Substitutions in a minibinder against a Paenibacillus HK97 gp10 family phage protein

The target, an HK97 gp10 family phage protein from Paenibacillus or possibly one domain of it, has the sequence: MDRSLLFRHIHLYCDVKRNEATLVPNGWHEKLGVVLIDIVESIPLPFLKEELFRAVIRTLNNCFAKEPPAYPAKDDNPLVGKLGGKNWSAATRGKKLIVINWTKDEGYVVYPTKRGHGGGYHHLTDKGVYIGKELQAEALLNAVQDSLNLSLR

The starting 69-residue binder has the sequence: MEVKVEKKEDFYELIIYADNYPDDIIFLAESKEEAFELFEAAIKYLPKDALTKEEAEELERRVEKALEE

Structure prediction before any mutation:
């Protein structure tokens, strides 16, 4: 199975207090499955429609582009520093997470998340906003903004 | 902790929602059997203090049940 042709998954970390969102693509870890890779891009808040659209496209194109770290959950993961923290707790503190998912059969879906007591983010899969098979800038902006309003930090 | 299995057109998606793990765990497999094998490998790969023995056994039961459905 060539997963890169069937599935793409990106994280959008939104720091409303700092007016910045950071986009991170997925890779594949042979033991842990879908994980993030340390290719990041940041854009300002509030979102501008075309800026968000282009950043999402670039980040989707970077999915599977590099090998993930061997121990992605550890604090020495290079992504931690790129998110602005010395450890995962600091890197994610005060940020909402929006997930943008693509699959061949469903197209693009935007998910809000909530944080569990352990500090991890959990997809609210029953609250997905379905955009369709083609990514459109206006629909993407609206779905991301709606999901941001539903997400819990 | 929660487990969800979805059959997509071209693959099975196994999602594990663990509150004490920093993110959701997502596996993409061609079959239910492969999904379970990926899960078993991940459990053995995790640090020994990431889950208690009891937590790992309960998670395994939930994964088996979810894949049955």
């Amino acid at each position: 199975m060539d997963r890169s042709l069937l599935f793409r998954h990106i994280h959008l970390y939104c720091d409303v207090k700092r007016n910045e969102a950071t986009l991170v693509p997925n890779g594949w870890h042979e033991k842990l499955g879908v994980v993030l890779i340390d290719i990041v891009e940041s854009i300002p808040l509030p979102f501008l429609k075309e800026e968000l659209f282009r950043a999402v496209i670039r980040t989707l194109n970077n999915c599977f582009a590099k090998e993930p770290p061997a121990y992605p959950a550890k604090d020495d993961n290079p992504l931690v520093g790129k998110l602005g923290g010395k450890n995962w707790s600091a890197a994610t503190r005060g940020k909402k997470l929006i997930v943008i998912n693509w699959t061949k059969d469903e197209g693009y879906v935007v998910y809000p998340t909530k944080r569990g007591h352990g500090g991890g983010y959990h997809h609210l899969t029953d609250k997905g906003v379905y955009i369709g098979k083609e990514l459109q800038a206006e629909a993407l902006l609206n779905a991301v903004q709606d999901s941001l309003n539903l997400s819990l930090r | 902790m929660e487990v969800k299995v979805e059959k997509k057109e071209d693959f099975y998606e196994l999602i594990i929602y663990a509150d004490n793990y920093p993110d959701d765990i997502i596996f993409l497999a061609e079959s239910k059997e492969e999904a379970f094998e990926l899960f078993e490998a991940a459990i053995k790969y995790l640090p020994k203090d990431a889950l208690t023995k009891e937590e790992a056994e309960e998670l395994e039961r939930r994964v088996e049940k979810a894949l049955e459905e």

The site combines the target's N-terminus, its segment from Trp28 to Val34, and residues around Asp105 and His122. The binder's third strand pairs with target Val34 through the backbone of Ile26, its first helix lies against target Trp28 and Leu32, and its loops reach the more polar regions. All structures and effects on binding described here are computational predictions, not experimental measurements. Each variant is built on the running best and compared with it.

With p.Asp10Tyr, the modelled interface deteriorates sharply. Binder Asp10 lies in a loop against target Leu6, whereas the tyrosine variant cannot be placed on the target with confidence. A bulky ring may fit this loop poorly, but there are no reliable contacts to confirm that.

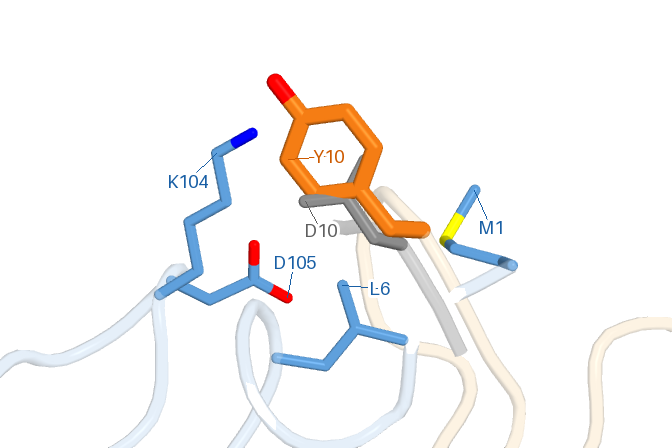
Close-up of p.Asp10Tyr with target Met1, Leu6, Lys104 and Asp105, showing the old side chain in gray, the new one in orange and target residues in blue. Each close-up shows one of several predicted models, with close polar atoms joined by dashes; only those that persist from model to model count as bonds in the text.

The substitution p.Lys8Arg improves the modelled interface and becomes the running best. In this binder loop, lysine forms a salt bridge with target Glu106 alone, while arginine bridges both Asp105 and Glu106, probably because its broad guanidinium group can serve two carboxylates. Binder Asp10 also gains a salt bridge with target Lys104, and binder Glu9 no longer sits close to the like charge of target Asp105.

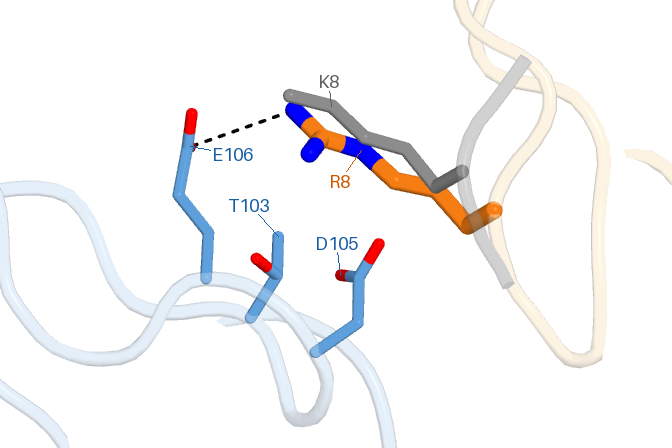
Position 8 in p.Lys8Arg, with target Thr103, Asp105 and Glu106.

For p.Ile15Arg/p.Glu30Lys, the modelled interface improves, and both substitutions are carried forward. Ile15, in the binder's second strand, has no persistent target contact; the longer, polar arginine hydrogen-bonds to target Asn101 and rests against Thr125. In a binder loop, Glu30 hydrogen-bonds to the backbone of target Met1, which Lys30 only grazes. The new contacts suggest that arginine drives the gain, although this variant cannot separate the two changes.

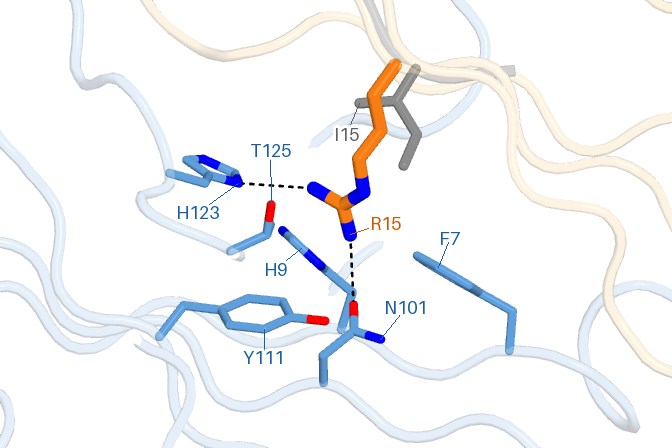
The p.Ile15Arg substitution, with target Phe7, His9, Asn101, Tyr111, His123 and Thr125.

The variant p.Asp19Glu leaves the modelled interface essentially unchanged and is not retained. Binder Asp19, a loop residue, skims target Gly118 to Gly120. Glutamate, one methylene longer, forms a hydrogen bond to the backbone of target His117, but this brings no evident benefit.

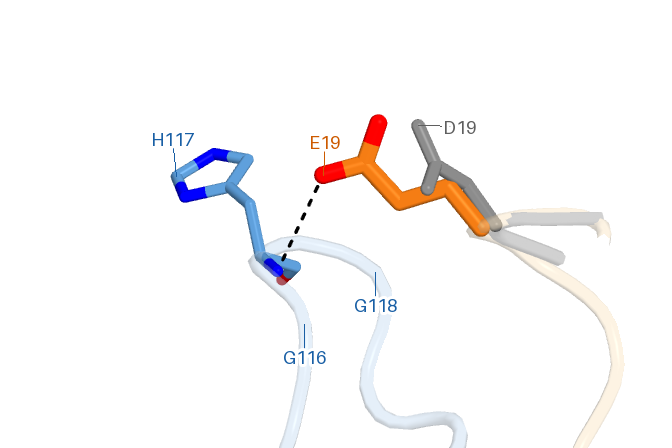
Position 19 in p.Asp19Glu, with target Gly116, His117 and Gly118.

With p.Asp24Asn, the modelled interface holds level, so aspartate stays. Binder Asp24, in the loop before the third strand, hydrogen-bonds to target His122 and the backbone of His123. Asparagine keeps the backbone bond and trades His122 for the His123 side chain, suggesting that a neutral polar group serves as well as a charge.

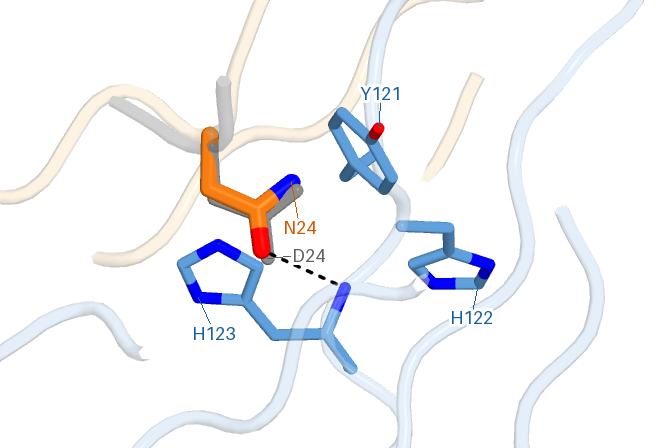
The p.Asp24Asn substitution, with target Tyr121, His122 and His123.

The modelled interface improves with p.Pro22Phe, which joins the running best. In its binder loop, Pro22 lies against target Trp88 and makes a main-chain hydrogen bond with Tyr121, yet phenylalanine only brushes target Gly120 and Tyr121. The benefit therefore appears indirect. Removing proline's constraint may let the loop resettle, as binder Tyr17 gains hydrogen bonds to the backbone of target Gly116 and Gly120, while binder Asp23 loses those to target His11 and His123.

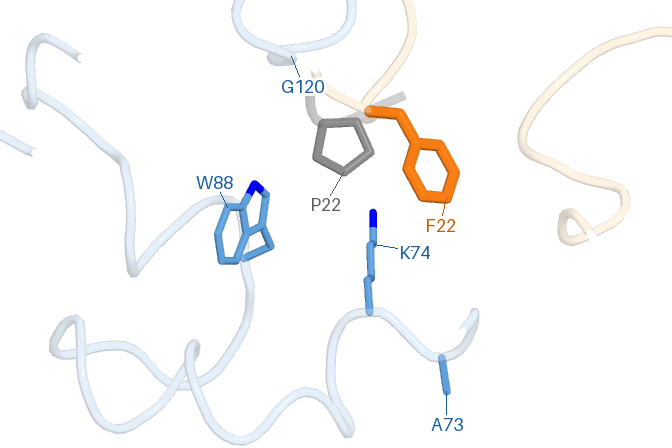
Position 22 in p.Pro22Phe, with target Ala73, Lys74, Trp88 and Gly120.

Introducing p.Asp10Glu makes little difference to the modelled interface, and the running best stands. Either acid in this binder loop rests on target Leu6 and forms a salt bridge with Lys104. Taken with the tyrosine result, this suggests that the position accepts extra length more readily than an uncharged ring.

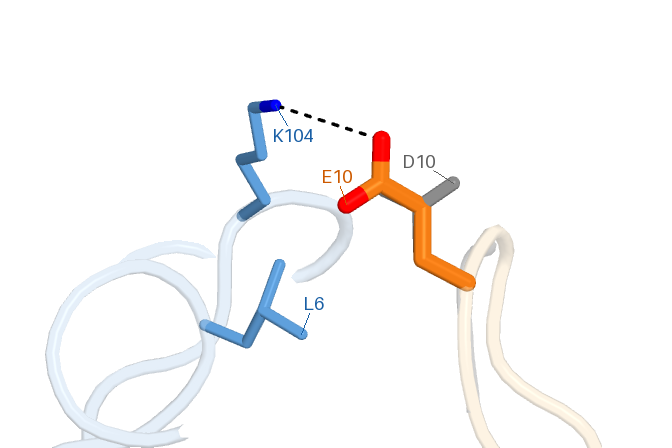
The p.Asp10Glu substitution, with target Leu6 and Lys104.

In p.Ala29Pro, the modelled interface deteriorates severely. Ala29, in the binder's third strand, has only marginal contact with target Met1, and proline has no lasting contact. Proline lacks a backbone NH and may distort the strand beside binder Leu28, which fits among target Arg3, Phe7, Trp28 and Val34. Further away, binder Tyr17 loses its bonds to target Gly116 and Gly120.

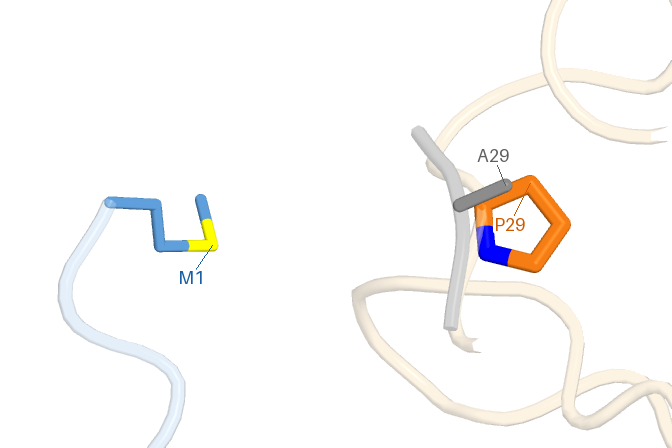
Position 29 in p.Ala29Pro, with target Met1.

A large deterioration of the modelled interface follows p.Tyr17Arg. From the binder's second strand, Tyr17 lays its ring against target Gly120, Tyr121 and His122 and hydrogen-bonds to the backbone of Gly116 and Gly120. Arginine retains contact with target His122 but bonds to the His123 backbone instead, and binder Asp19 and Asn20 lose their bonds to target His117 and Gly120. A flexible cation seems unable to hold this glycine-rich loop as tyrosine does.

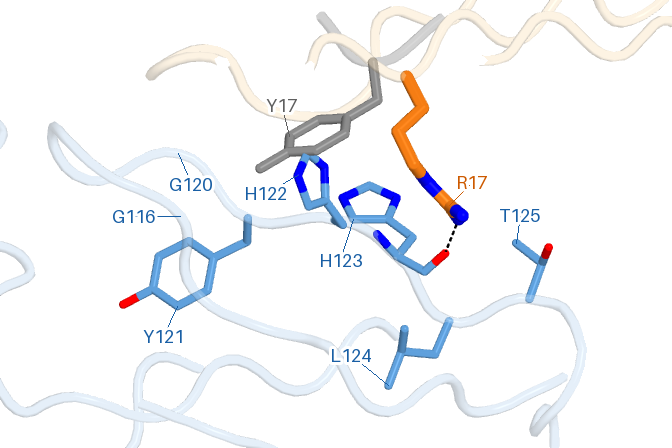
The p.Tyr17Arg substitution, with target Gly116, Gly120 and Tyr121 through Thr125.

Under p.Arg15Asn, the modelled interface deteriorates markedly. In the running best, binder Arg15 hydrogen-bonds to target Asn101 and His123 and lies against Thr125, whereas asparagine keeps no regular contact. Polarity alone appears insufficient without the length to reach these partners. This single substitution supports a role for Arg15, while the effect of binder Lys30 remains unresolved.

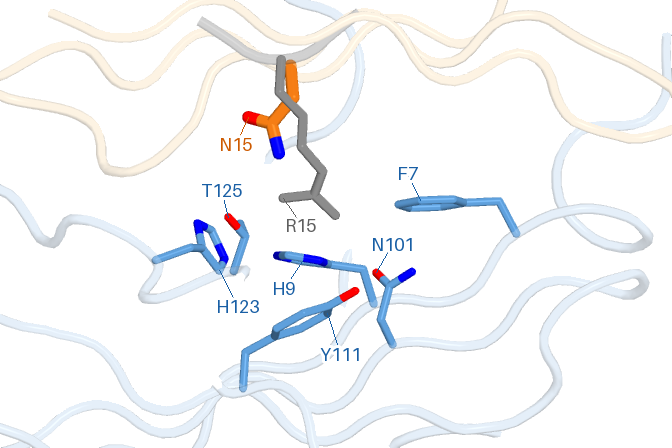
Position 15 in p.Arg15Asn, with target Phe7, His9, Asn101, Tyr111, His123 and Thr125.

The substitution p.Leu46Pro causes the modelled interface to deteriorate. Leu46, in the loop after the binder's first helix, makes a hydrophobic contact with target Leu32 that proline does not. Proline may also shift the backbone, since the distant bonds from binder Tyr17 to target Gly116 and Gly120 disappear.

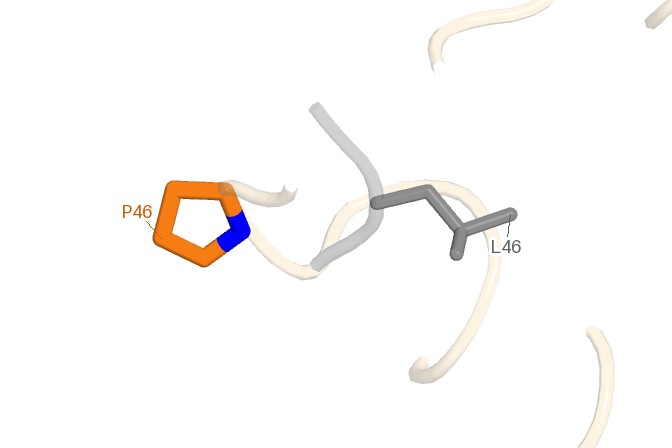
Close-up of p.Leu46Pro with the old binder superposed on the new pose, where no target residue is near enough to be drawn.

With p.Tyr17Glu, the modelled interface deteriorates. Glutamate on the binder's second strand still touches target His122, but loses tyrosine's contacts with Gly116, Gly120 and Tyr121. It has no ring, and its carboxylate cannot donate a hydrogen bond to a backbone carbonyl. Since arginine also fares poorly, the lost tyrosine is a likelier explanation than the sign of the charge.

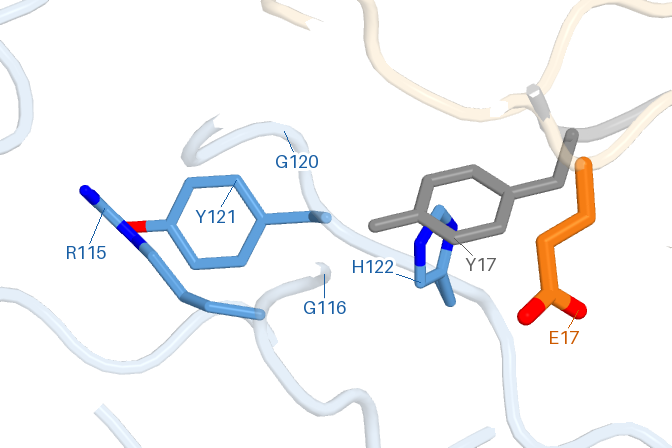
The p.Tyr17Glu substitution, with target Arg115, Gly116, Gly120, Tyr121 and His122.

The pair p.Arg15Ile/p.Leu51Ile makes the modelled interface deteriorate greatly, leaving no dependable binding pose. It removes the binder arginine that reaches target Asn101, His123 and Thr125, and alters a loop leucine with no sustained target contact. Losing Arg15 plausibly contributes, as it does with asparagine. However, the starting binder is predicted to dock with Ile15, so Ile51 or the intervening substitutions may matter too.

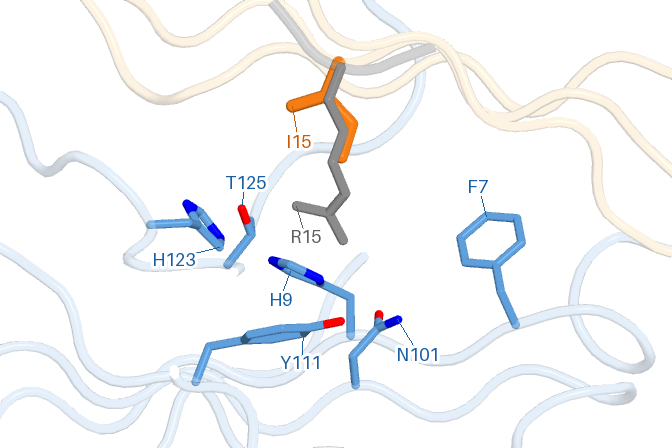
The p.Arg15Ile substitution, with target Phe7, His9, Asn101, Tyr111, His123 and Thr125.

For p.Tyr17Ser, the modelled interface deteriorates. Serine preserves a hydroxyl at this binder strand position but only grazes target His122, with none of tyrosine's bonds to Gly116 and Gly120. The hydroxyl apparently needs the ring to carry it to the target loop and supply a packing surface.

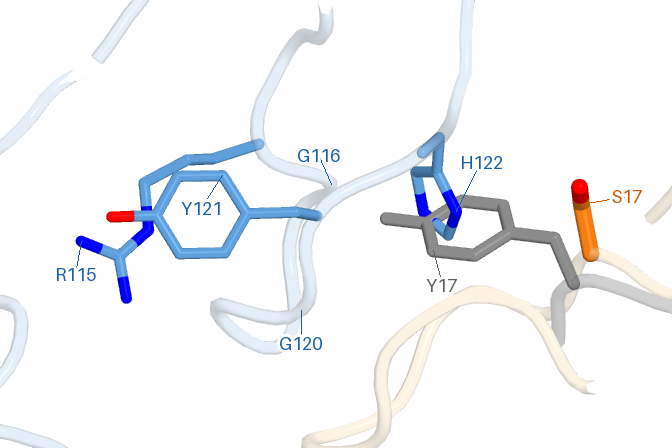
Position 17 in p.Tyr17Ser, with target Arg115, Gly116, Gly120, Tyr121 and His122.

The modelled interface deteriorates with p.Ala29Asn. Where binder Ala29 brushes target Met1, asparagine brushes Met1 and Arg3 without forming a hydrogen bond. Binder Glu34 loses its salt bridge with target Arg3, and binder Tyr17 loses contact with target Gly120. Asparagine and proline both tend to suit strands poorly, so this position may matter mainly for backbone shape.

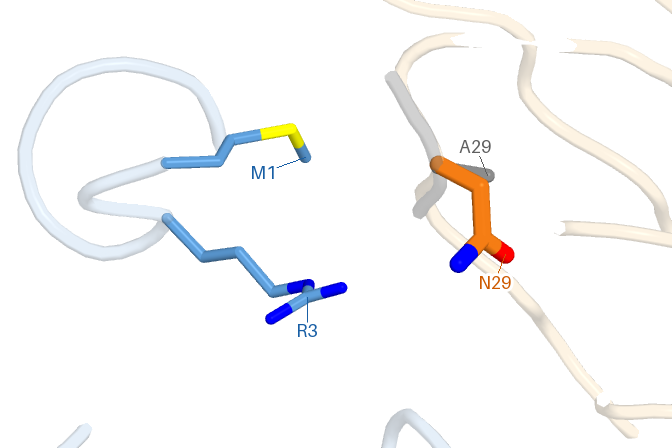
The p.Ala29Asn substitution, with target Met1 and Arg3.

After p.Glu9Asp, the modelled interface is about the same, and glutamate is kept. Binder Glu9, in a loop, has only slight contact with target Lys104 and Asp105. Aspartate rests against target Asp105, and the added contact may be offset by repulsion between the two acids.

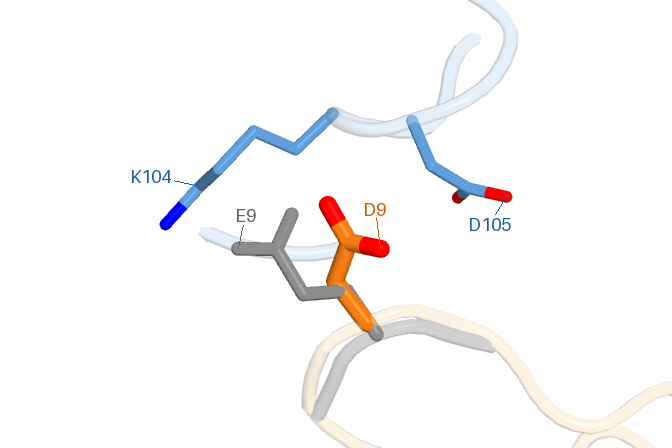
Position 9 in p.Glu9Asp, with target Lys104 and Asp105.

In p.Glu34Tyr, the modelled interface deteriorates. Glu34, in the binder's first helix, forms a salt bridge with target Arg3, whereas tyrosine scarcely meets that residue. The ring seems a poor replacement for the complementary charge. Binder Tyr17 and Tyr21 also lose contact with target Gly120 and Lys74, respectively.

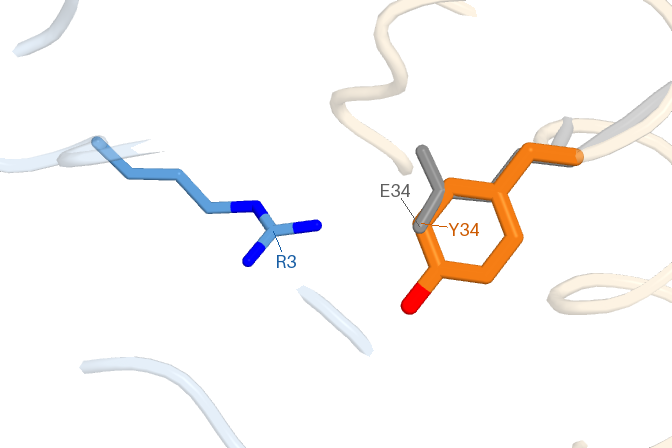
The p.Glu34Tyr substitution, with target Arg3.

With p.Tyr17Gln/p.Tyr21Glu, the modelled interface deteriorates steeply, and the binder's placement becomes uncertain. The variant removes both the strand tyrosine that engages target Gly116 and Gly120 to His122 and the loop tyrosine that lies against target Lys74. The other substitutions at position 17 suggest that its loss is costly, but the share due to position 21 is unknown.

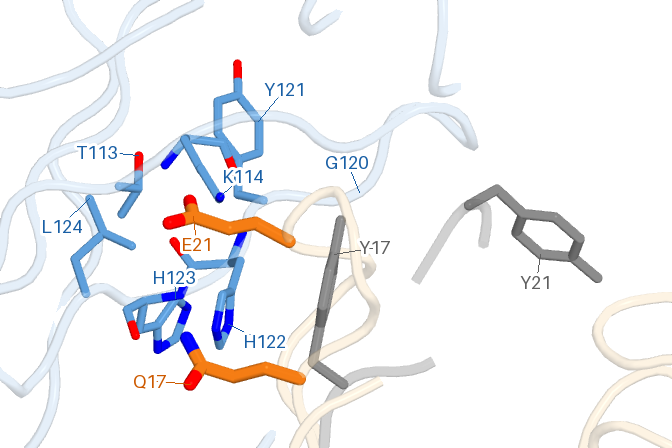
The p.Tyr17Gln/p.Tyr21Glu variant superposed on the earlier design's pose, with target Thr113, Lys114 and Gly120 through Leu124.

The best design overall is p.Lys8Arg/p.Ile15Arg/p.Pro22Phe/p.Glu30Lys. Its modelled interface is confidently placed and greatly improved over the start, and its sequence is: MEVKVEKREDFYELRIYADNYFDDIIFLAKSKEEAFELFEAAIKYLPKDALTKEEAEELERRVEKALEE

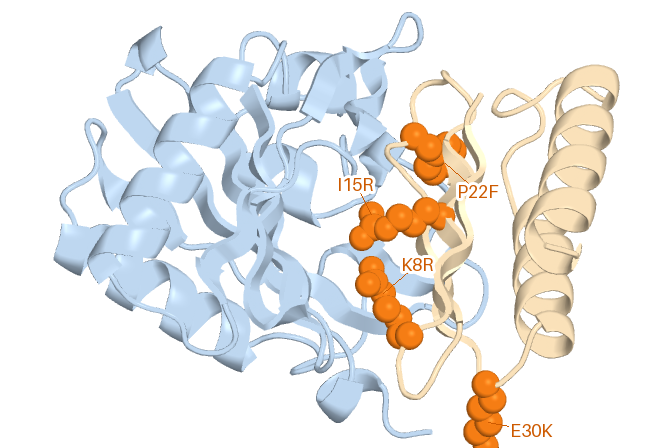
The whole final complex, with the target in pale blue, the binder in pale orange and side chains that differ from the start as orange spheres.

For this target, the predictions favor a binder that combines a hydrophobic patch with long side chains reaching polar partners. Binder Ile26, Phe27, Leu28, Leu38, Tyr45 and Leu46 cover the region around target Trp28, Leu32 and Val34, although of these only Leu46 is tested by substitution. The polar side is best served by arginine at binder position 8 for target Asp105 and Glu106, arginine at 15 for target Asn101 and His123, and tyrosine at 17 for the target's glycine-rich loop. Glutamate at binder position 34 suits target Arg3, either acid at 10 suits target Lys104, and phenylalanine is preferred to proline at 22, apparently through its effect on neighboring contacts.

Conservative polar exchanges at binder positions 9, 19 and 24 are predicted to be neutral. The models argue against shortening Arg15, replacing Tyr17 with a small or charged residue, putting tyrosine at 10 or 34, placing proline at 29 or 46, and exchanging Ala29 for asparagine.